The target is acireductone dioxygenase from Actinomycetes.

Target sequence: MTHLTTWPADDPGRVLRDTDRPDEIAAALAPIGVRFDQWTIVDLPSDAGQDAVLTAYREQVDKVIADEGFILVDVVALHPTEAPDWPATATAARAKFLAEHTHADAEVRFFAAGAGVFYLHIGDEVHAVLCEAGDLLSVPAGTTHWFDMGTSPSFTAVRFFHDADGWVGDFTGSDIASRFPDFDVLYAVAVAAR

Starting minibinder sequence: QKKKKEDKREEKEKIEEMIEILEIRLKVLESVFELLIEKFKKLKPSDDPEKKEIIKKVIEFLKKRMERIAKQIEELKKELKKV

The predicted pose of the binder on its target:
């Protein structure tokens, strides 16, 4: 189940919006140019490879490619393992996009499994979009944002690009991300709210 | 002497910034904690035991995190006095 929390960018203690209803999430994000949609989930193993994931969502993926003009689609997956280096792997992966940045390309992601939080700093507000399996989020190019997968990452995501280097981040240098609740807090609250 | 004085000033500013960030983070967690405490109080004895246990676990998680941040603030304030 998805969740949207909105705060003033300068006051993370004051909640402006807090909803888990997909229609309210889509309606709240549409005016700021962010599209939110949900697809019917296909049950896949957590170790499903890229081909299996893309085949399972072929129709929906092809429609997004055609409608938006994307040239590259890939699948990224990160799930806990018993490997001794897993804690270091998880920490490194989380750190990669945990600070505020922009992309030259649109940020379009579909979650086939697991969860992650996109924080969108638009105008005077920060919107935390907790995405879970079945969720599609489309964020305009140049939007200031960050992504938090938590201290124990577990997700499979389909990514769409107009450019092969579209995932490269241009970091703002701001410490704004450190001021808001992290994935672990937001996910725990969302689970408890069910 | 002049460089040593500038180094001390930079260290003091970094510690003060860290304290400010942690105090904001703590305030945010306290508001989330209060929300969950109110949800927990509204649970009836007849409510799903699994839901009650989940909320309880989240409250404990938040309490531990807030205690850790409060300890970090205390340690930084001690360091600030030494600078």

All structures and binding effects described here are computational predictions, not experimental measurements.

When L29→Y is introduced into the starting design, which serves as the first baseline, predicted binding declines sharply. L29, in the binder's first helix, rests against target V185, whereas the tyrosine variant cannot be placed on the target with confidence. The larger, hydroxyl-tipped ring probably fits poorly where leucine makes a compact nonpolar contact. The mutation is dropped.

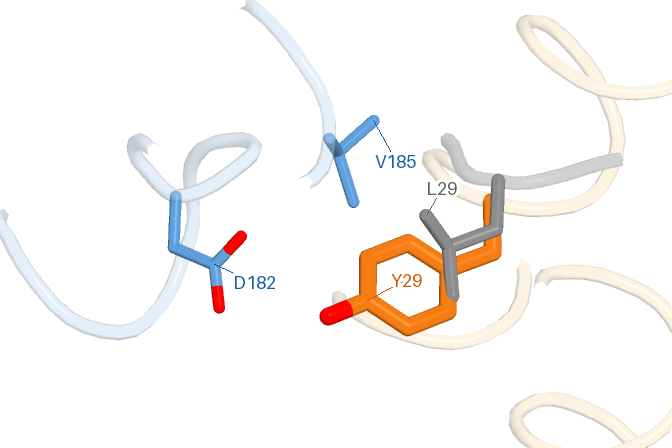
L29→Y beside target D182 and V185, with the old side chain in gray, the new one in orange and target residues in blue. In every panel, a dashed line is a polar contact in that particular model; the text counts only contacts that most of the models share.

In the variant with K39→E and L62→D, predicted recognition of the target is far poorer than in the baseline. Binder K39 only grazes target A193, while L62, in the second helix, lies against target V185. No reliable arrangement emerges for the variant. Burying a carboxylate against valine is a likely cost, although this step cannot separate it from the charge reversal at position 39. Neither mutation is kept.

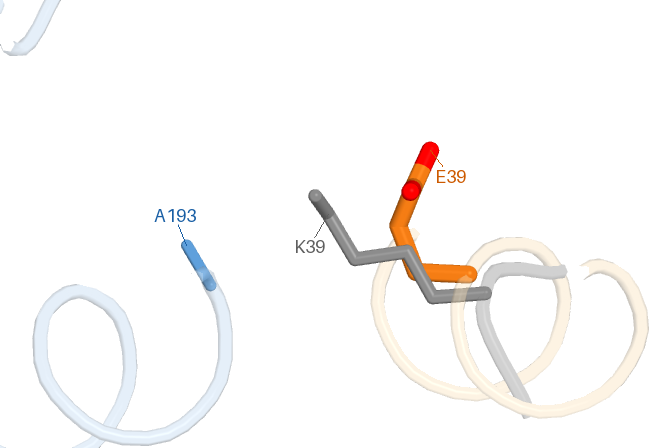
K39→E near target A193, with the variant laid onto the baseline's pose.

The variant with I24→D and V32→L shows essentially unchanged binding in the prediction. Binder D24 keeps the isoleucine's contacts with target P12 and R179 and adds a salt bridge to that arginine, as does binder E20. L32 settles against target P181 and V189, where valine only brushed V185 and V189. Meanwhile, binder R65 loses its salt bridge to target D184. Gains and losses may cancel, and the baseline stays as it is.

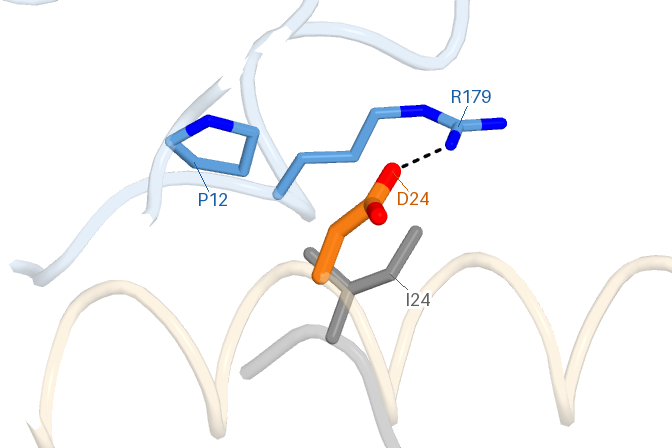
I24→D with target P12 and R179.

With V28→G and I54→E together, predicted binding improves greatly. Both mutations reduce direct contact. Binder V28 presses on target P12 and P181, which glycine merely skims, and I54 lies against target V191 and A192, whereas glutamate hardly reaches A192.

The gains appear elsewhere on the first helix: binder S31 now hydrogen-bonds to target W7 and the backbone of P12, and binder V32 meets target P181. A plausible reading is that removing the side chain at position 28 lets the helix sit closer to the target's loops, repaying glycine's usual cost to helix stability. Neither mutation is tested alone, however, so the credit belongs to the pair. Both enter the new baseline.

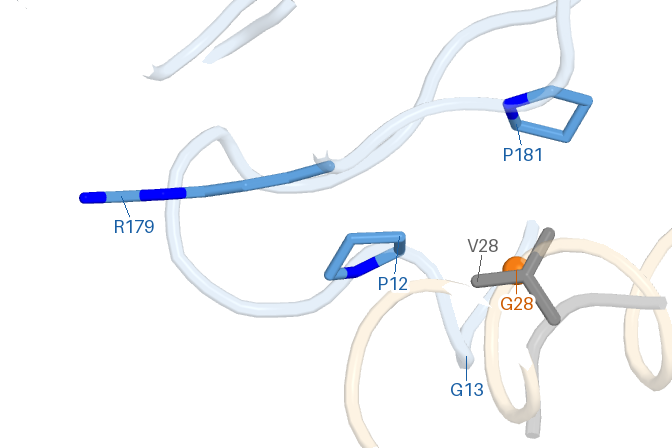
V28→G among target P12, G13, R179 and P181.

The binder bearing L35→K is predicted to engage the target less tightly than the baseline does. L35, in the first helix, lies across target V15 and D18, and lysine trades this packing for a salt bridge to D18. Binder S31 exchanges its hydrogen bonds to target W7 and P12 for one to the G13 backbone, and binder V32 leaves target P181. The new ion pair apparently does not repay the disturbance around it, so leucine stays.

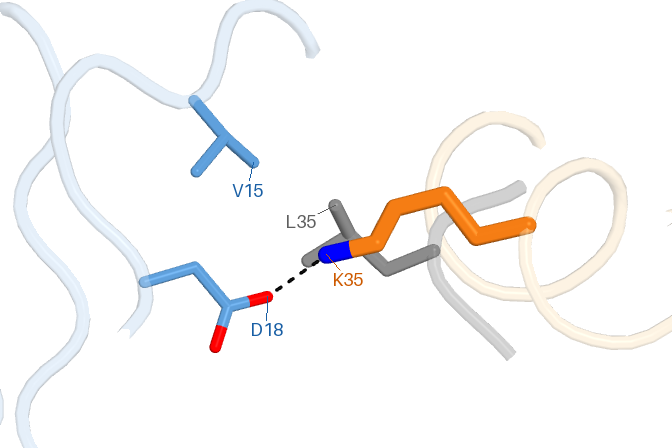
L35→K with target V15 and D18.

Predicted affinity for the variant with S31→L and V32→E goes down steeply. In the baseline, S31 sits against target G13 while making its hydrogen bonds, and V32 touches target P181 and V189. The variant has no dependable binding geometry. Leucine lacks serine's hydroxyl and needs more room, while glutamate brings charge to a nonpolar patch, so either could be responsible. Both are discarded.

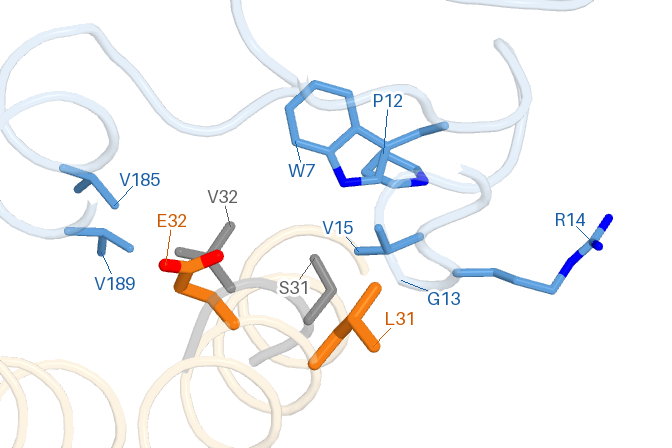
S31→L and V32→E laid onto the baseline's pose, near target W7, P12, G13, V185 and V189.

When L35→F and F61→V are introduced into the baseline, computed binding declines severely. Binder L35 normally covers target V15 and D18, and F61, in the second helix, spreads over target D184, V185 and A188. The variant's placement is too uncertain to assign contacts. It may be crowded at the first site, underfilled at the second, or both, and it is not carried forward.

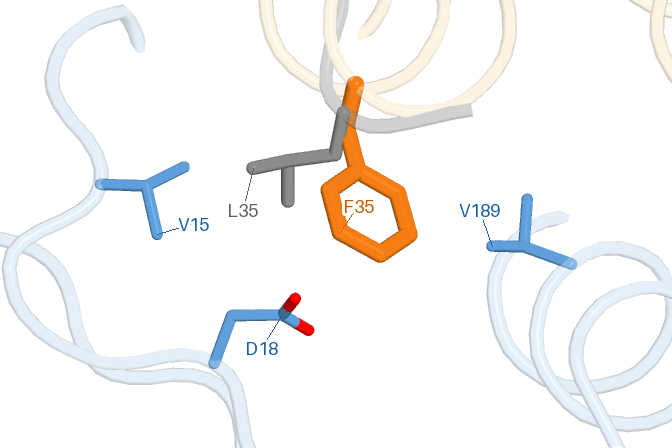
L35→F laid onto the baseline's pose, near target V15, D18 and V189.

In the variant combining L29→Y and S31→L, modelled recognition is much poorer than in the baseline. The mutations enlarge the binder residue that meets target V185 and remove the hydroxyl that bonds to target W7 and P12, and no convincing complex results. Tyrosine alone is already damaging in the starting design, so this step says little about the separate cost of leucine. The baseline stands.

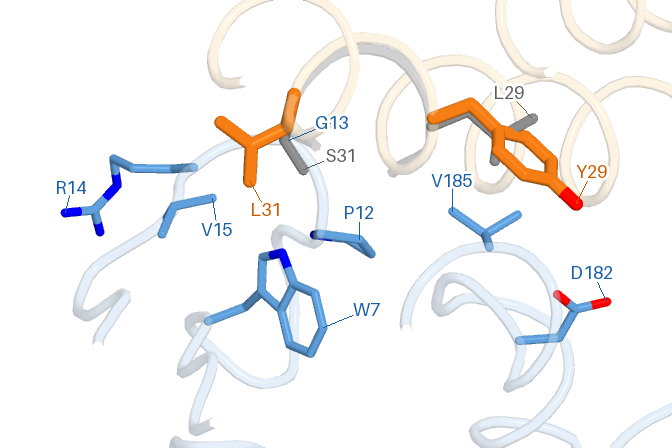
L29→Y and S31→L laid onto the baseline's pose, near target W7, P12, G13, D182 and V185.

The variant with L35→Q and E54→D shows far poorer predicted binding. Glutamine puts a polar amide where binder L35 meets target V15 and D18, and aspartate shortens a side chain that scarcely reaches target A192. The variant has no well-defined position on the target. Lost nonpolar contact may contribute, as may aspartate's weaker tendency to form a helix. Neither mutation is retained.

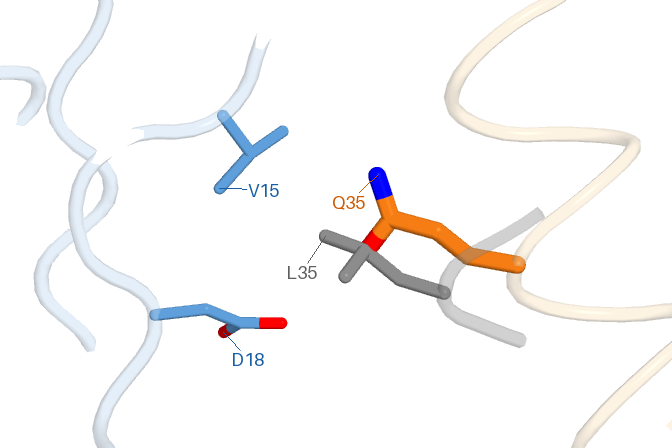
L35→Q with target V15 and D18.

In the case of F61→L, predicted binding suffers. The binder's phenyl ring lies along the target helix at D184, V185 and A188, but leucine makes no lasting contact with the target. Since this mutation is made alone, it suggests that hydrophobicity is insufficient here and that the ring's reach and broad face matter. F61 stays.

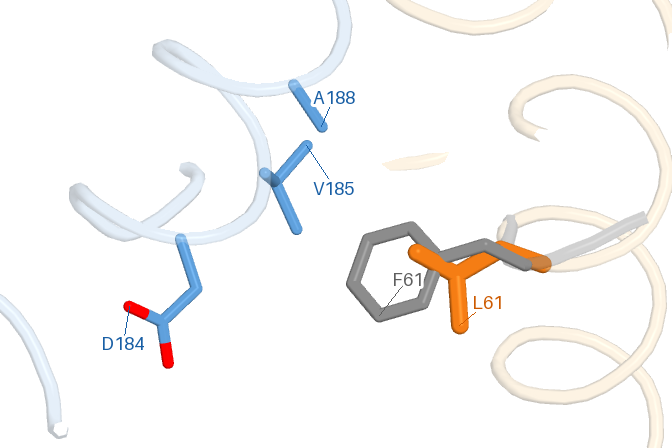
F61→L beside target D184, V185 and A188.

The binder bearing S31→T and L62→H is expected to engage the target far less tightly than the baseline does. Threonine keeps a hydroxyl but adds a methyl group where serine fits against target W7, P12 and G13. Histidine puts a polar ring where leucine meets target V185. With no trustworthy model of the complex, crowding and mismatched polarity both remain possible causes. The pair is set aside.

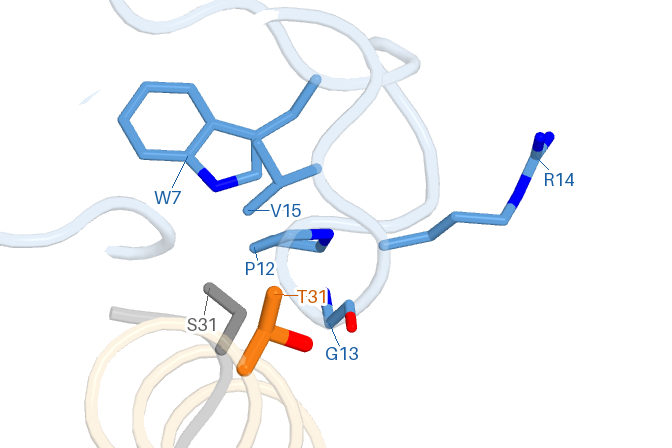
S31→T laid onto the baseline's pose, near target W7, P12, G13, R14 and V15.

Predicted affinity for the I24→D variant goes up substantially. Aspartate preserves the packing against target P12 and R179 and adds a salt bridge to R179, offering that arginine a complementary charge that isoleucine cannot. A helical turn away, binder I21 gains contact with target D175, S178 and R179, although binder V32 and R65 lose their packing on target P181 and V185, respectively.

The same mutation brings no net gain earlier, when paired with V32→L in the starting design. Either that partner masks the benefit, or the benefit depends on the V28→G and I54→E background. I24→D now joins the baseline.

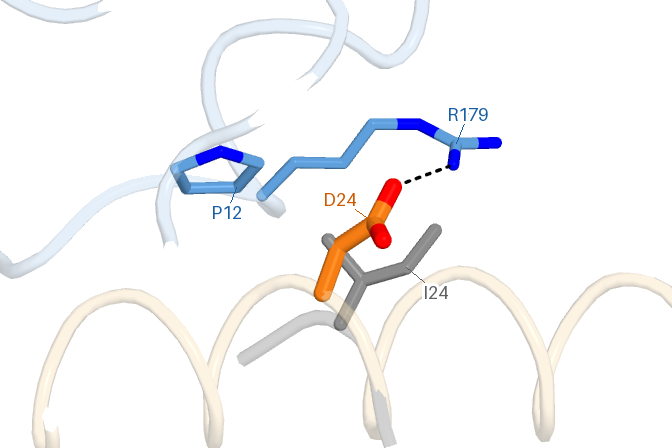
I24→D beside target P12 and R179.

When I21→F is introduced into this baseline, modelled binding declines. The ring touches the same target residues as isoleucine: D175, S178 and R179. Further along the helix, however, binder R25 loses its salt bridge to target D182 and binder L29 leaves target P181, even as binder V32 and R65 regain their packing. The extra bulk seems to shift the helix into a less favorable seat, and I21 is kept.

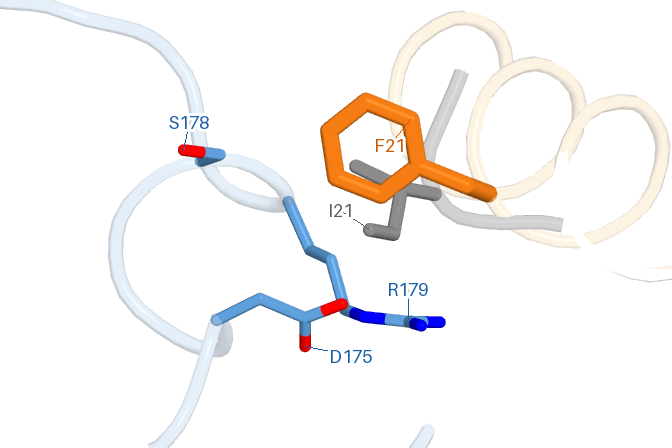
I21→F with target D175, S178 and R179.

In the variant with K27→A and E74→A, predicted recognition is about equal to that of the baseline. Binder position 27 only skirts target P12 and G13, whether it holds lysine or alanine, and position 74 makes no persistent contact in either form. Neither charge appears important to the interface, and the baseline is unchanged.

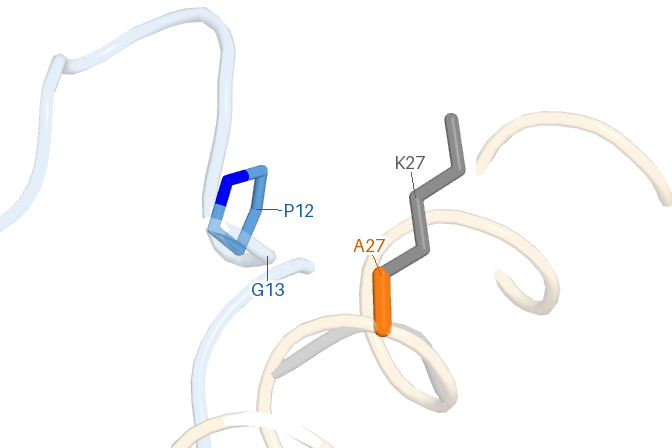
K27→A near target P12 and G13.

The variant with L35→K and I55→L shows poorer computed binding. Lysine again replaces packing on target V15 and D18 with a salt bridge to D18, and L55 only brushes target A192, against which isoleucine sits firmly. Binder L36 gains contact with target V189, but the losses include the hydrogen bond from binder S31 to target W7. That repeated loss points to lysine, though I55→L may add to the cost. Neither is adopted.

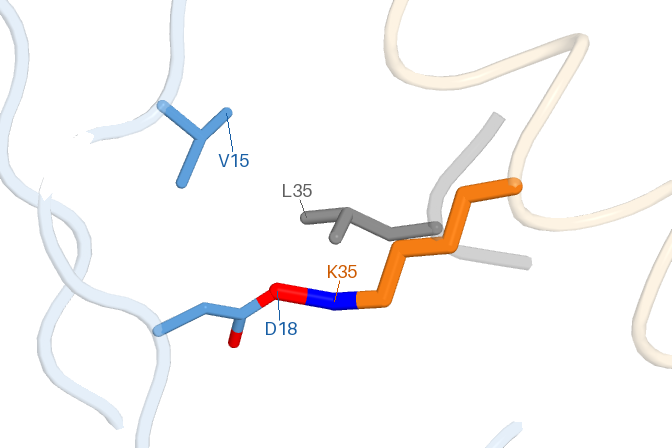
L35→K beside target V15 and D18.

As for K81→A, predicted binding is essentially unaffected. The position lies near the end of the binder's second helix, where neither lysine nor alanine keeps contact with the target, which probably explains the indifference. The baseline retains K81.

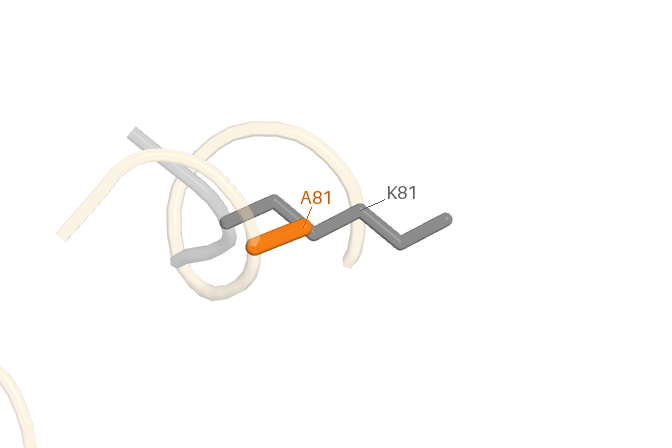
K81→A, with no target residue close enough to be drawn.

The binder bearing L26→M is predicted to engage the target about as tightly as the baseline does. Neither side chain at this first-helix position makes a stable contact with the target. Binder R25 and L29 lose their packing on target R179 and P181, respectively, with no evident penalty. The mutation is not carried forward.

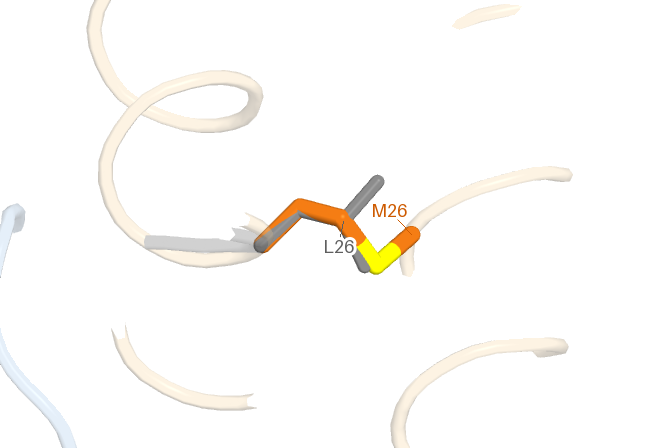
L26→M, with no target residue within drawing range.

The best design overall carries I24→D, V28→G and I54→E. Its interface is modelled with confidence, and its predicted binding is far better than that of the starting design.

Final sequence: QKKKKEDKREEKEKIEEMIEILEDRLKGLESVFELLIEKFKKLKPSDDPEKKEEIKKVIEFLKKRMERIAKQIEELKKELKKV

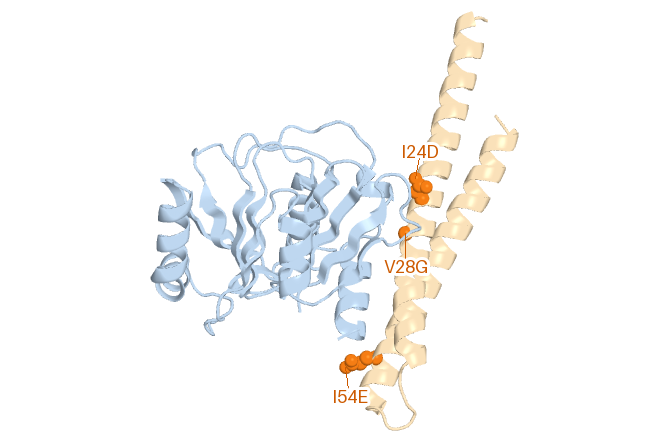
The whole final complex, with the target in pale blue, the binder in pale orange and the side chains that differ from the start as orange spheres.

The predictions favor a binder whose first helix fits closely against the target's loops and answers the nearby charges. Binder D24 pairs with target R179, while binder R25 pairs with target D182 and hydrogen-bonds to the backbone of S178. Beside them, position 21 does better with isoleucine than with phenylalanine. Glycine at 28, tested only together with glutamate at 54, accompanies the hydrogen bonds from binder S31 to target W7 and P12. A small hydroxyl-bearing residue appears to suit position 31, though it is never mutated alone. Leucine is favored at 29, against target P181, and at 35, across target V15 and D18.

On the second helix, the predictions favor a nonpolar face for the target helix running from D184 to A192: isoleucine at 55, valine at 58, an aromatic ring at 61 and leucine at 62. Basic residues flank this face, with binder K51 reaching the target backbone at V191, A192 and R194, and binder R65 pairing with target D182. Binder positions 26, 27, 74 and 81 tolerate the substitutions tried. The changes to avoid, on this computed evidence, are added bulk at 21, 29 or 31, a smaller side chain at 61, and polar or charged replacements at 32, 35 or 62, with the cases of 31, 32 and 62 resting on paired mutations. A new salt bridge is favored where it adds to existing packing, as at 24, and disfavored where it replaces that packing, as at 35.